Side-chain recognition between a minibinder and an anti-sigma factor antagonist

An isoleucine lies near the end of a helix in the anti-sigma factor antagonist from Pseudonocardiaceae, its branched, nonpolar side chain flanked by a small alanine and a serine. This protein, possibly a single domain of a longer chain, was the target for a series of variants of a 73-residue minibinder with two main helices.

Target sequence: MRDLDEEMSVHSQECGGAVVLHVSGEIDQLTVEPLHRELLSALARVRPPEPVVVDLTEVGFFGSAGLNELVTGHLQAELLGTRLSVVAGHREVLRPLAISGLDEQLDVHPTLQAALGA

Starting binder sequence: PPRRELTREEFDRLIAELRAYVRRFFRAGRIVSASGSRALIAEKLAEMRESFAGMLRNLDLIIDLAPDAGDND

Here is the predicted structure of the unmutated complex.
Amino acid sequence: MRDLDEEMSVHSQECGGAVVLHVSGEIDQLTVEPLHRELLSALARVRPPEPVVVDLTEVGFFGSAGLNELVTGHLQAELLGTRLSVVAGHREVLRPLAISGLDEQLDVHPTLQAALGA
Amino acid sequence: PPRRELTREEFDRLIAELRAYVRRFFRAGRIVSASGSRALIAEKLAEMRESFAGMLRNLDLIIDLAPDAGDND
Repeated sequence: MRDLDEEMSVHSQECGGAVVLHVSGEIDQLTVEPLHRELLSALARVRPPEPVVVDLTEVGFFGSAGLNELVTGHLQAELLGTRLSVVAGHREVLRPLAISGLDEQLDVHPTLQAALGA
Repeated sequence: PPRRELTREEFDRLIAELRAYVRRFFRAGRIVSASGSRALIAEKLAEMRESFAGMLRNLDLIIDLAPDAGDND
């Protein structure tokens, strides 16, 4: 059994009242659980109205399991009185977002600075 | 889902359905966020759940069965 799944990581960072999740590697049904866990933790720690930001800049593959986490996280953030923001500027993430139409529904920014300034 | 190749017509249909489910999900979510009515909130959460299930089903088919996931737009 290869352990390619160990190349995925999620690191959280508190920025004021916001929480940023720095995600790297490949996100699919085999690797998504750490992202799910960290997203729940971020939503528990964020100080509304500051956002939870999912920074996907270092993600090389972003499958349906990842899109599921963004949609679920968006709902939870809305219920908490805040927002989920996404940082993505490259094809591997932007294409699945565009195909699904989620790029028009989610708060997507090309840089972390833009996501935090929104 | 089992592996199979999508026809062009199936691909276009799944994308259109996916986008419709996405629109429905987010519209219902805005109603939940704006409502003080427990009955309306419960109704729209159920609609969101069903729309979300449709989204996941179509996403899995599109991403798993797309012929050129890495090379095309």

All structures and changes in binding were computed, and none was measured. Each design was made from, and compared with, the best one so far, called the baseline. Mutations always refer to the binder.

R19M, in the first helix, made for a worse predicted binder. Methionine kept a long, flexible side chain but gave up the charge and hydrogen-bond donors of arginine. Neither this design nor the starting binder could be placed reliably on the target, so no contact accounted for the loss.

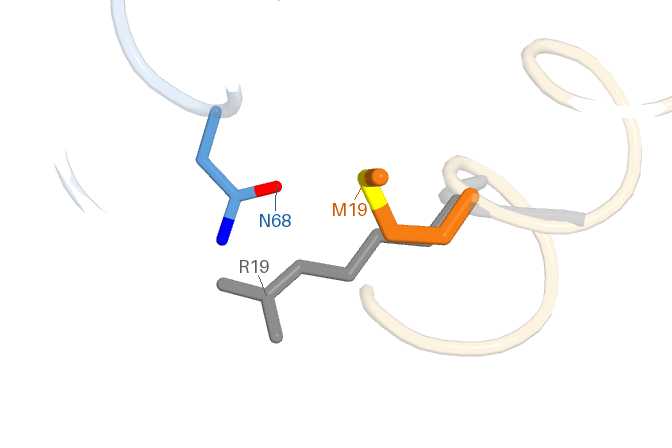
R19M near target N68, with the old binder laid onto the new pose, the old side chain in gray, the new one in orange and the target's residues in blue. In every panel, a dashed line is a polar contact in that particular model; only those that persist from model to model count as bonds in the text.

With L18Y/N72D applied, predicted binding was reduced. A first-helix leucine became a larger aromatic residue, and an asparagine in the C-terminal loop became an acid. The binding mode remained uncertain, and the effects of the two mutations could not be separated.

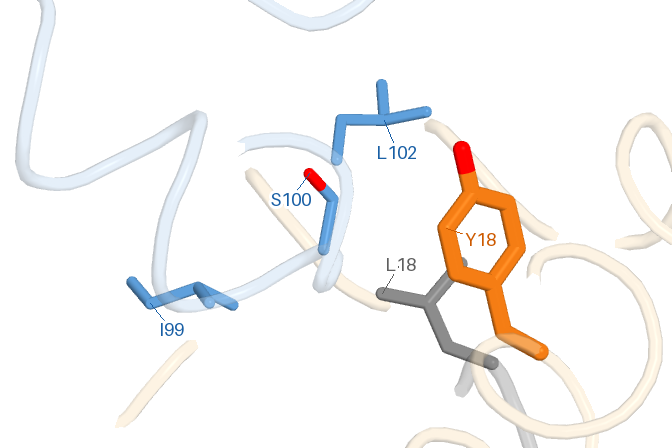
L18Y with target I99, S100 and L102.

The design carrying V22A was computed to underperform the baseline. Alanine suits a helix but offers less nonpolar surface than valine. That lost surface may have mattered, although there was still no dependable structure of the complex in which to check.

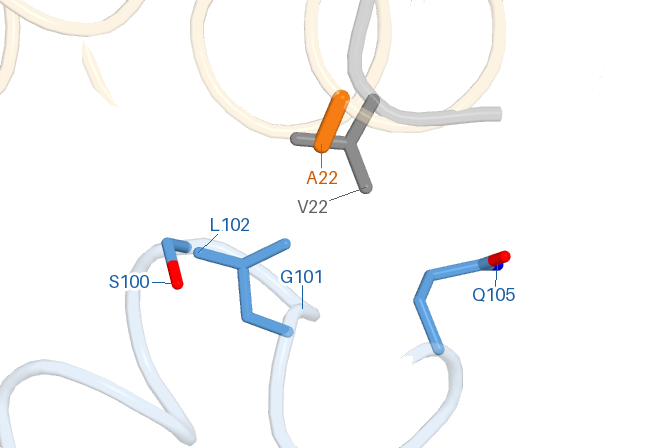
V22A with target S100, G101, L102 and Q105.

Carrying L59A, the binder improved in predicted binding and became the baseline. For the first time it took up a well-defined position on the target, with the new alanine, in the second helix, just grazing target I99. Since the alanine itself contributed so little contact, the likely benefit was the removal of a leucine that had obstructed a close approach.

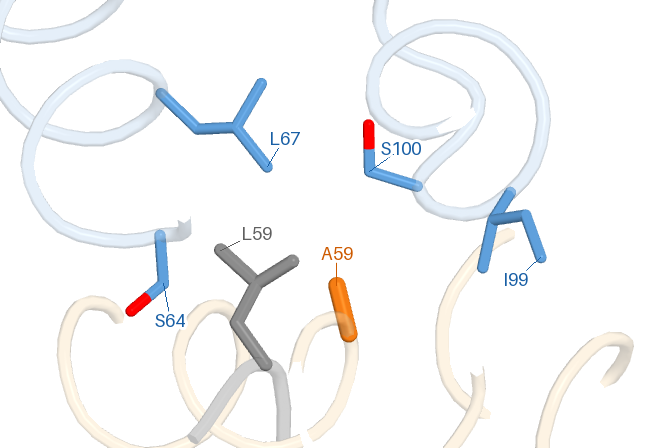
L59A with target S64, L67, I99 and S100.

The D60T variant was predicted to lose a great deal of affinity. In the baseline, D60 of the binder's second helix lay against target G63 and S64 and hydrogen-bonded to both the backbone and the side chain of that serine. With threonine, the complex was no longer well defined. The aspartate probably anchored this arrangement in a way that a short, neutral, branched side chain could not.

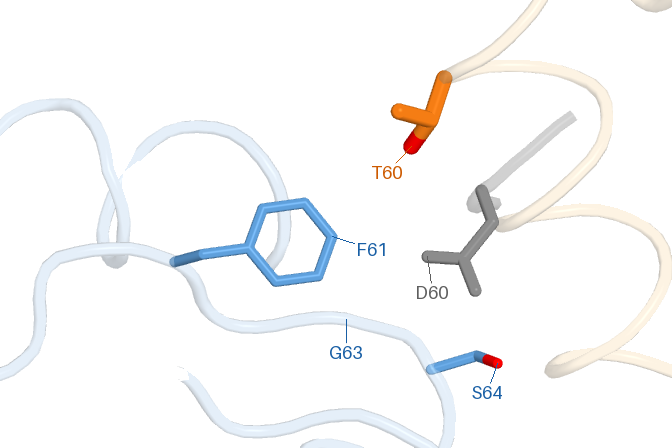
D60T with target F61, G63 and S64, the variant laid onto the earlier design's pose.

V22D made for a much worse binder in the prediction. Binder V22 had rested against target L102, and with aspartate in its place no reliable binding mode remained. Burying a carboxylate beside a leucine strips away its water and offers no polar partner in return. Together with the earlier alanine result, this suggested that the position needed both nonpolar character and some bulk.

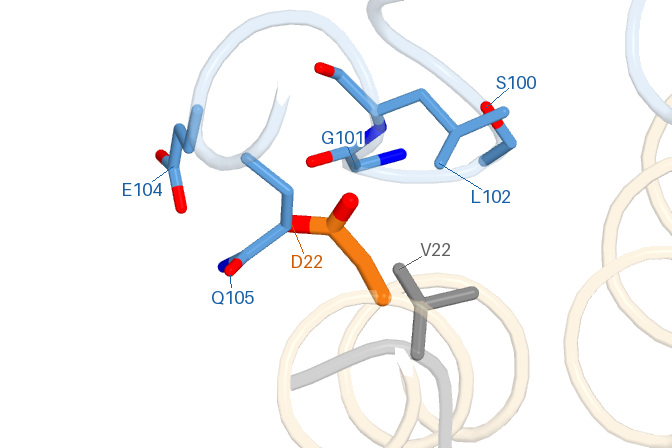
V22D with target S100, G101, L102, E104 and Q105, the variant laid onto the earlier design's pose.

With G29W applied, modelled binding was greatly enhanced, and the mutation was carried forward. The glycine, late in the first helix, had made no lasting contact. Tryptophan lay against target L75 and L79 and hydrogen-bonded to target E78, a patch well matched to the broad nonpolar face and NH donor of an indole.

The binder also shifted on the target. In its second helix, F52 gained contact with target N68 and T72, and M55 with target V71. Binder R19 and F26 drew away from target G101 and L106, respectively, and binder R38 lost a hydrogen bond to the backbone of target L79. The gain probably reflected this new seating as well as the indole's own contacts.

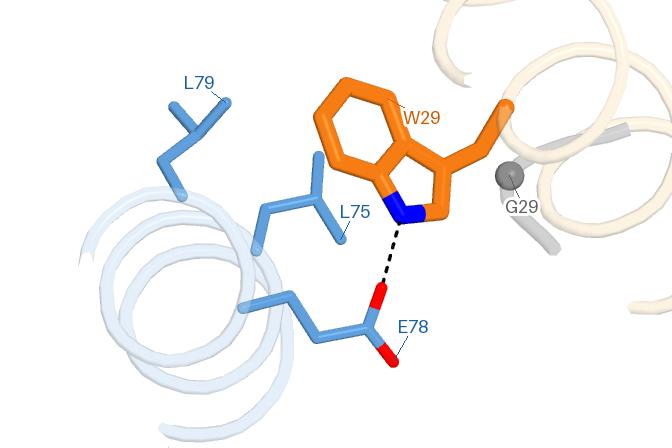
G29W with target L75, E78 and L79.

The design carrying L18T fell far short of the baseline in predicted binding. Leucine had spanned target I99 and S100, whereas threonine reached only S100. Binder R19 lost its hydrogen bond to the backbone of target I99, binder F52 left target T72, and binder M55 left target V71. New contacts, from binder R19 to target G101 and from binder L56 and D60 to target S64, did not compensate. The nonpolar reach of leucine apparently helped to hold the wider interface in register.

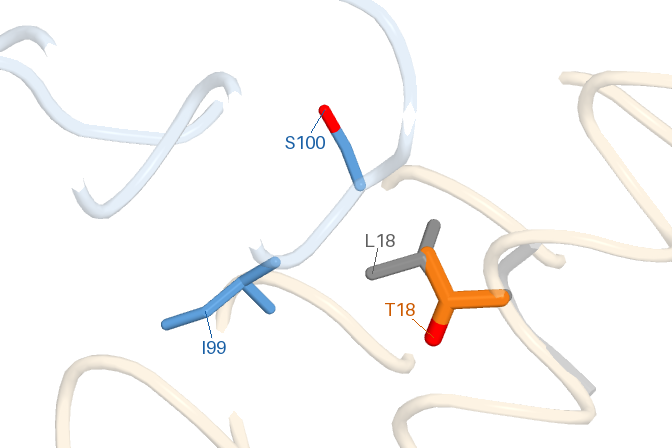
L18T with target I99 and S100.

Carrying D60Y, the binder showed improved computed binding and replaced the baseline. Since the shift that accompanied G29W, the aspartate had only brushed target S64, and tyrosine instead settled against target Q29. The contrast with D60T plausibly had two sources: the aspartate's hydrogen bonds were no longer there to be lose, and a long aromatic side chain could reach a new partner. The backbone of binder A69 also gained a hydrogen bond to target R95.

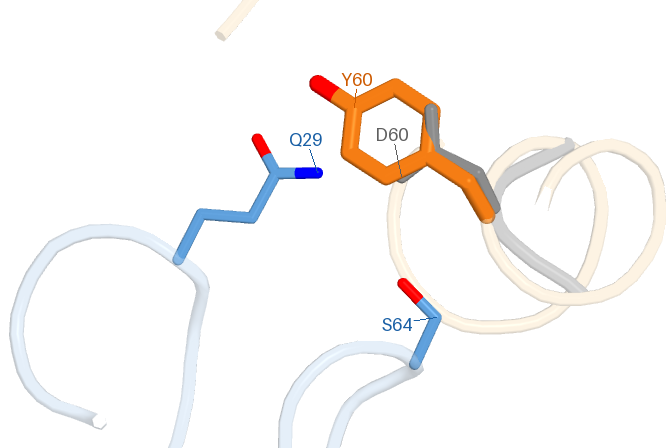
D60Y with target Q29 and S64.

The I15V/L56Q variant was predicted to gain affinity, and both mutations were kept. Binder I15, in the first helix, had packed against target I99, and binder L56, in the second, against target N68. Each replacement met the same partner more lightly, so the contacts did not explain the gain. Glutamine may have suited the polar surroundings of the asparagine, but neither mutation was tested alone.

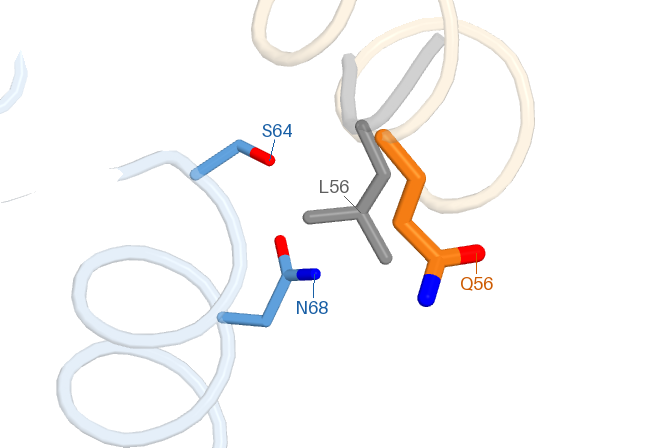
L56Q with target S64 and N68.

A69Y left predicted binding essentially unchanged and was not retained. Alanine and tyrosine at this loop position both hydrogen-bonded to target R95 through the binder's main chain, which presumably made the side chain unimportant.

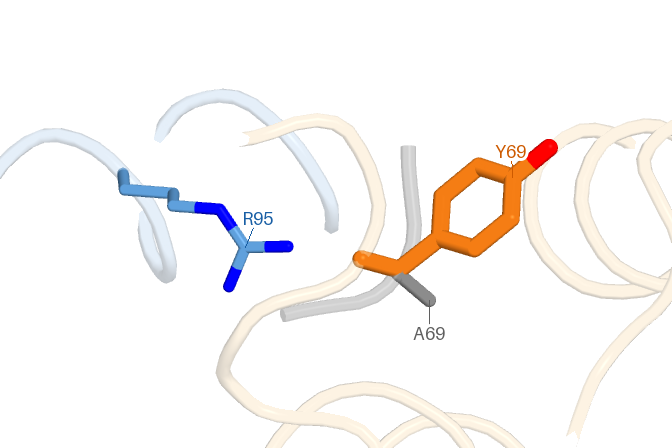
A69Y with target R95.

With D68E applied, computed binding was maintained, and the baseline stood. Either acid at this loop position only skimmed target R95. Although the charges were complementary, the extra methylene of glutamate produced no salt bridge.

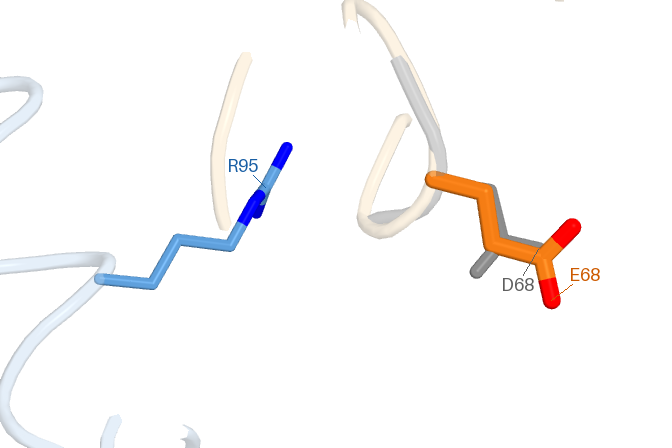
D68E with target R95.

The design carrying R30T roughly matched the baseline in predicted binding and was set aside. The first-helix arginine had made glancing contact with target Q105, and threonine made none that persisted. So marginal a contact seemed to be worth little.

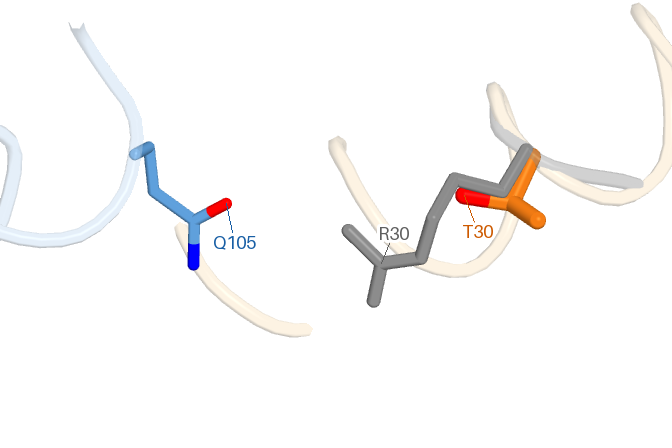
R30T with target Q105.

Carrying Q56T, the binder was about unchanged in modelled binding, and glutamine stayed. Threonine formed a hydrogen bond to target N68, which glutamine had only grazed, and binder A59 came to rest against target S64. A new hydrogen bond often just replaces one made to water, which may be why the added contacts brought no clear advantage.

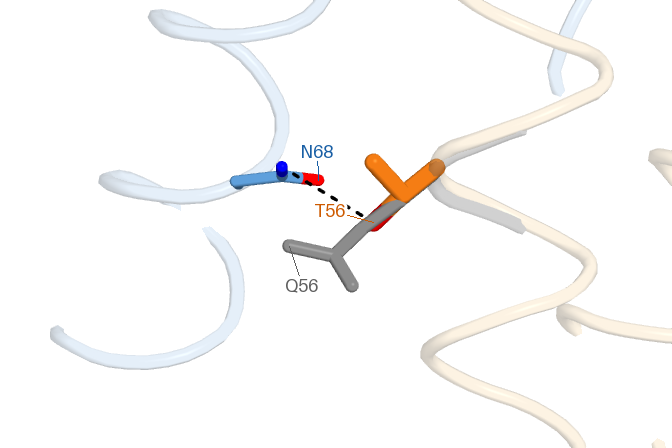
Q56T with target N68.

The I63P variant was predicted to lose affinity. Isoleucine, late in the second helix, had packed against target G63 and P96, while proline had no consistent partner. Proline also lacks the backbone NH that helical hydrogen bonding requires, and may have distorted this segment. Binder D64 moved from target G63 to target I99 and formed a salt bridge with target R95. Binder V15 gained packing on target I99 as binder R19 lost it, and binder F52 parted from target T72.

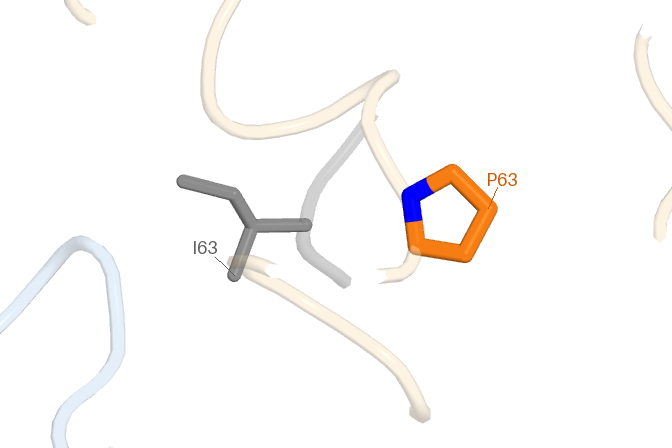
I63P, with the old binder laid onto the new pose.

F11Y made for a binder of much the same predicted strength and was not adopted. The first-helix phenylalanine had lightly touched target R95. Tyrosine did likewise and also brushed target I99, while binder I62 lost its packing on that residue. The position appeared peripheral enough to tolerate a hydroxyl.

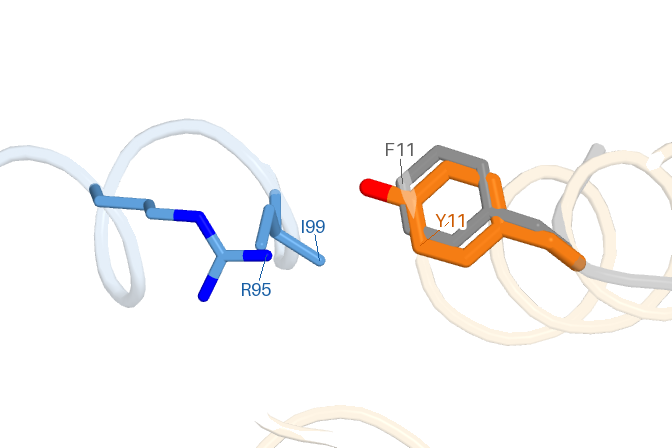
F11Y with target R95 and I99.

With R23H/I63K applied, predicted binding was sharply reduced. Histidine, in the first helix, gave up the arginine's faint contact with target Q105. Lysine lay against target F61 in place of the isoleucine's partners, target G63 and P96. Binder R19 and I62 lost their packing on target I99, and binder D64 on target G63, although binder V15 and Q56 closed on target I99 and N68, respectively. In view of I63P, losing the isoleucine was the likelier cause, but the paired mutations left this unproven.

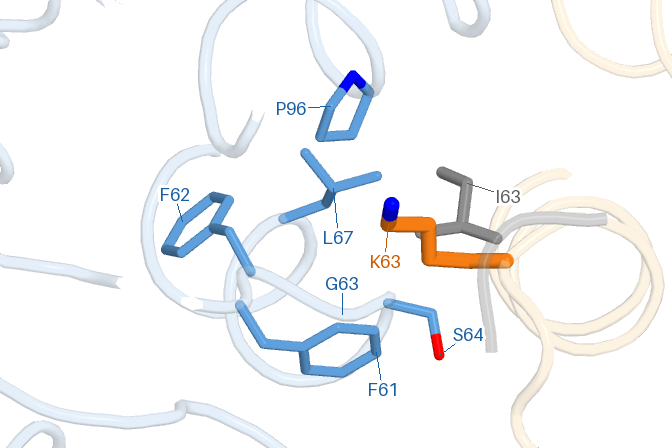
I63K with target F61, F62, G63, S64, L67 and P96.

The best design overall carried I15V/G29W/L56Q/L59A/D60Y. It was predicted to bind far better than the starting binder, with a confidently modelled interface.

Final binder sequence: PPRRELTREEFDRLVAELRAYVRRFFRAWRIVSASGSRALIAEKLAEMRESFAGMQRNAYLIIDLAPDAGDND

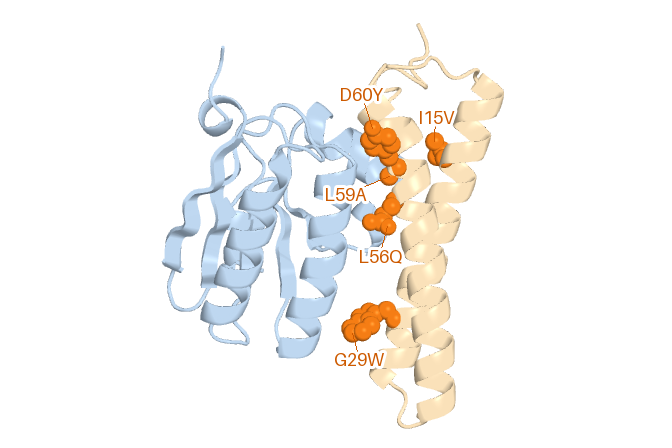
The whole final complex, with the target in pale blue, the binder in pale orange and the side chains that differ from the start as orange spheres.

The predictions favored a binder that covered the target's helical nonpolar surface with side chains of matching size. On the binder's first helix, this meant leucine at position 18 against target I99 and S100, valine at 22 against target L102, and tryptophan at 29 against target L75, E78 and L79. Arginine was preferred to methionine at binder position 19, where it ultimately hydrogen-bonded to the backbone of target A98 and I99. Binder F25, F26, F52 and M55 gathered around target V71, though they were never varied.

On the binder's second helix, the predictions favored a small residue at 59, isoleucine at 63 against target G63 and P96, and, once the tryptophan was present, tyrosine at 60 against target Q29. Glutamine and threonine served about equally at 56. Polar links completed the modelled interface, from binder D64 to target S64, from the binder's loop backbone to target R95, and from binder D71 to target R91. The substitutions tried at binder positions 11, 30, 68 and 69 made little difference. The predictions disfavored shorter or polar side chains at 18 and 22, proline and probably lysine at 63, and the removal of a hydrogen-bonding side chain while the binding mode still appeared to depend on it.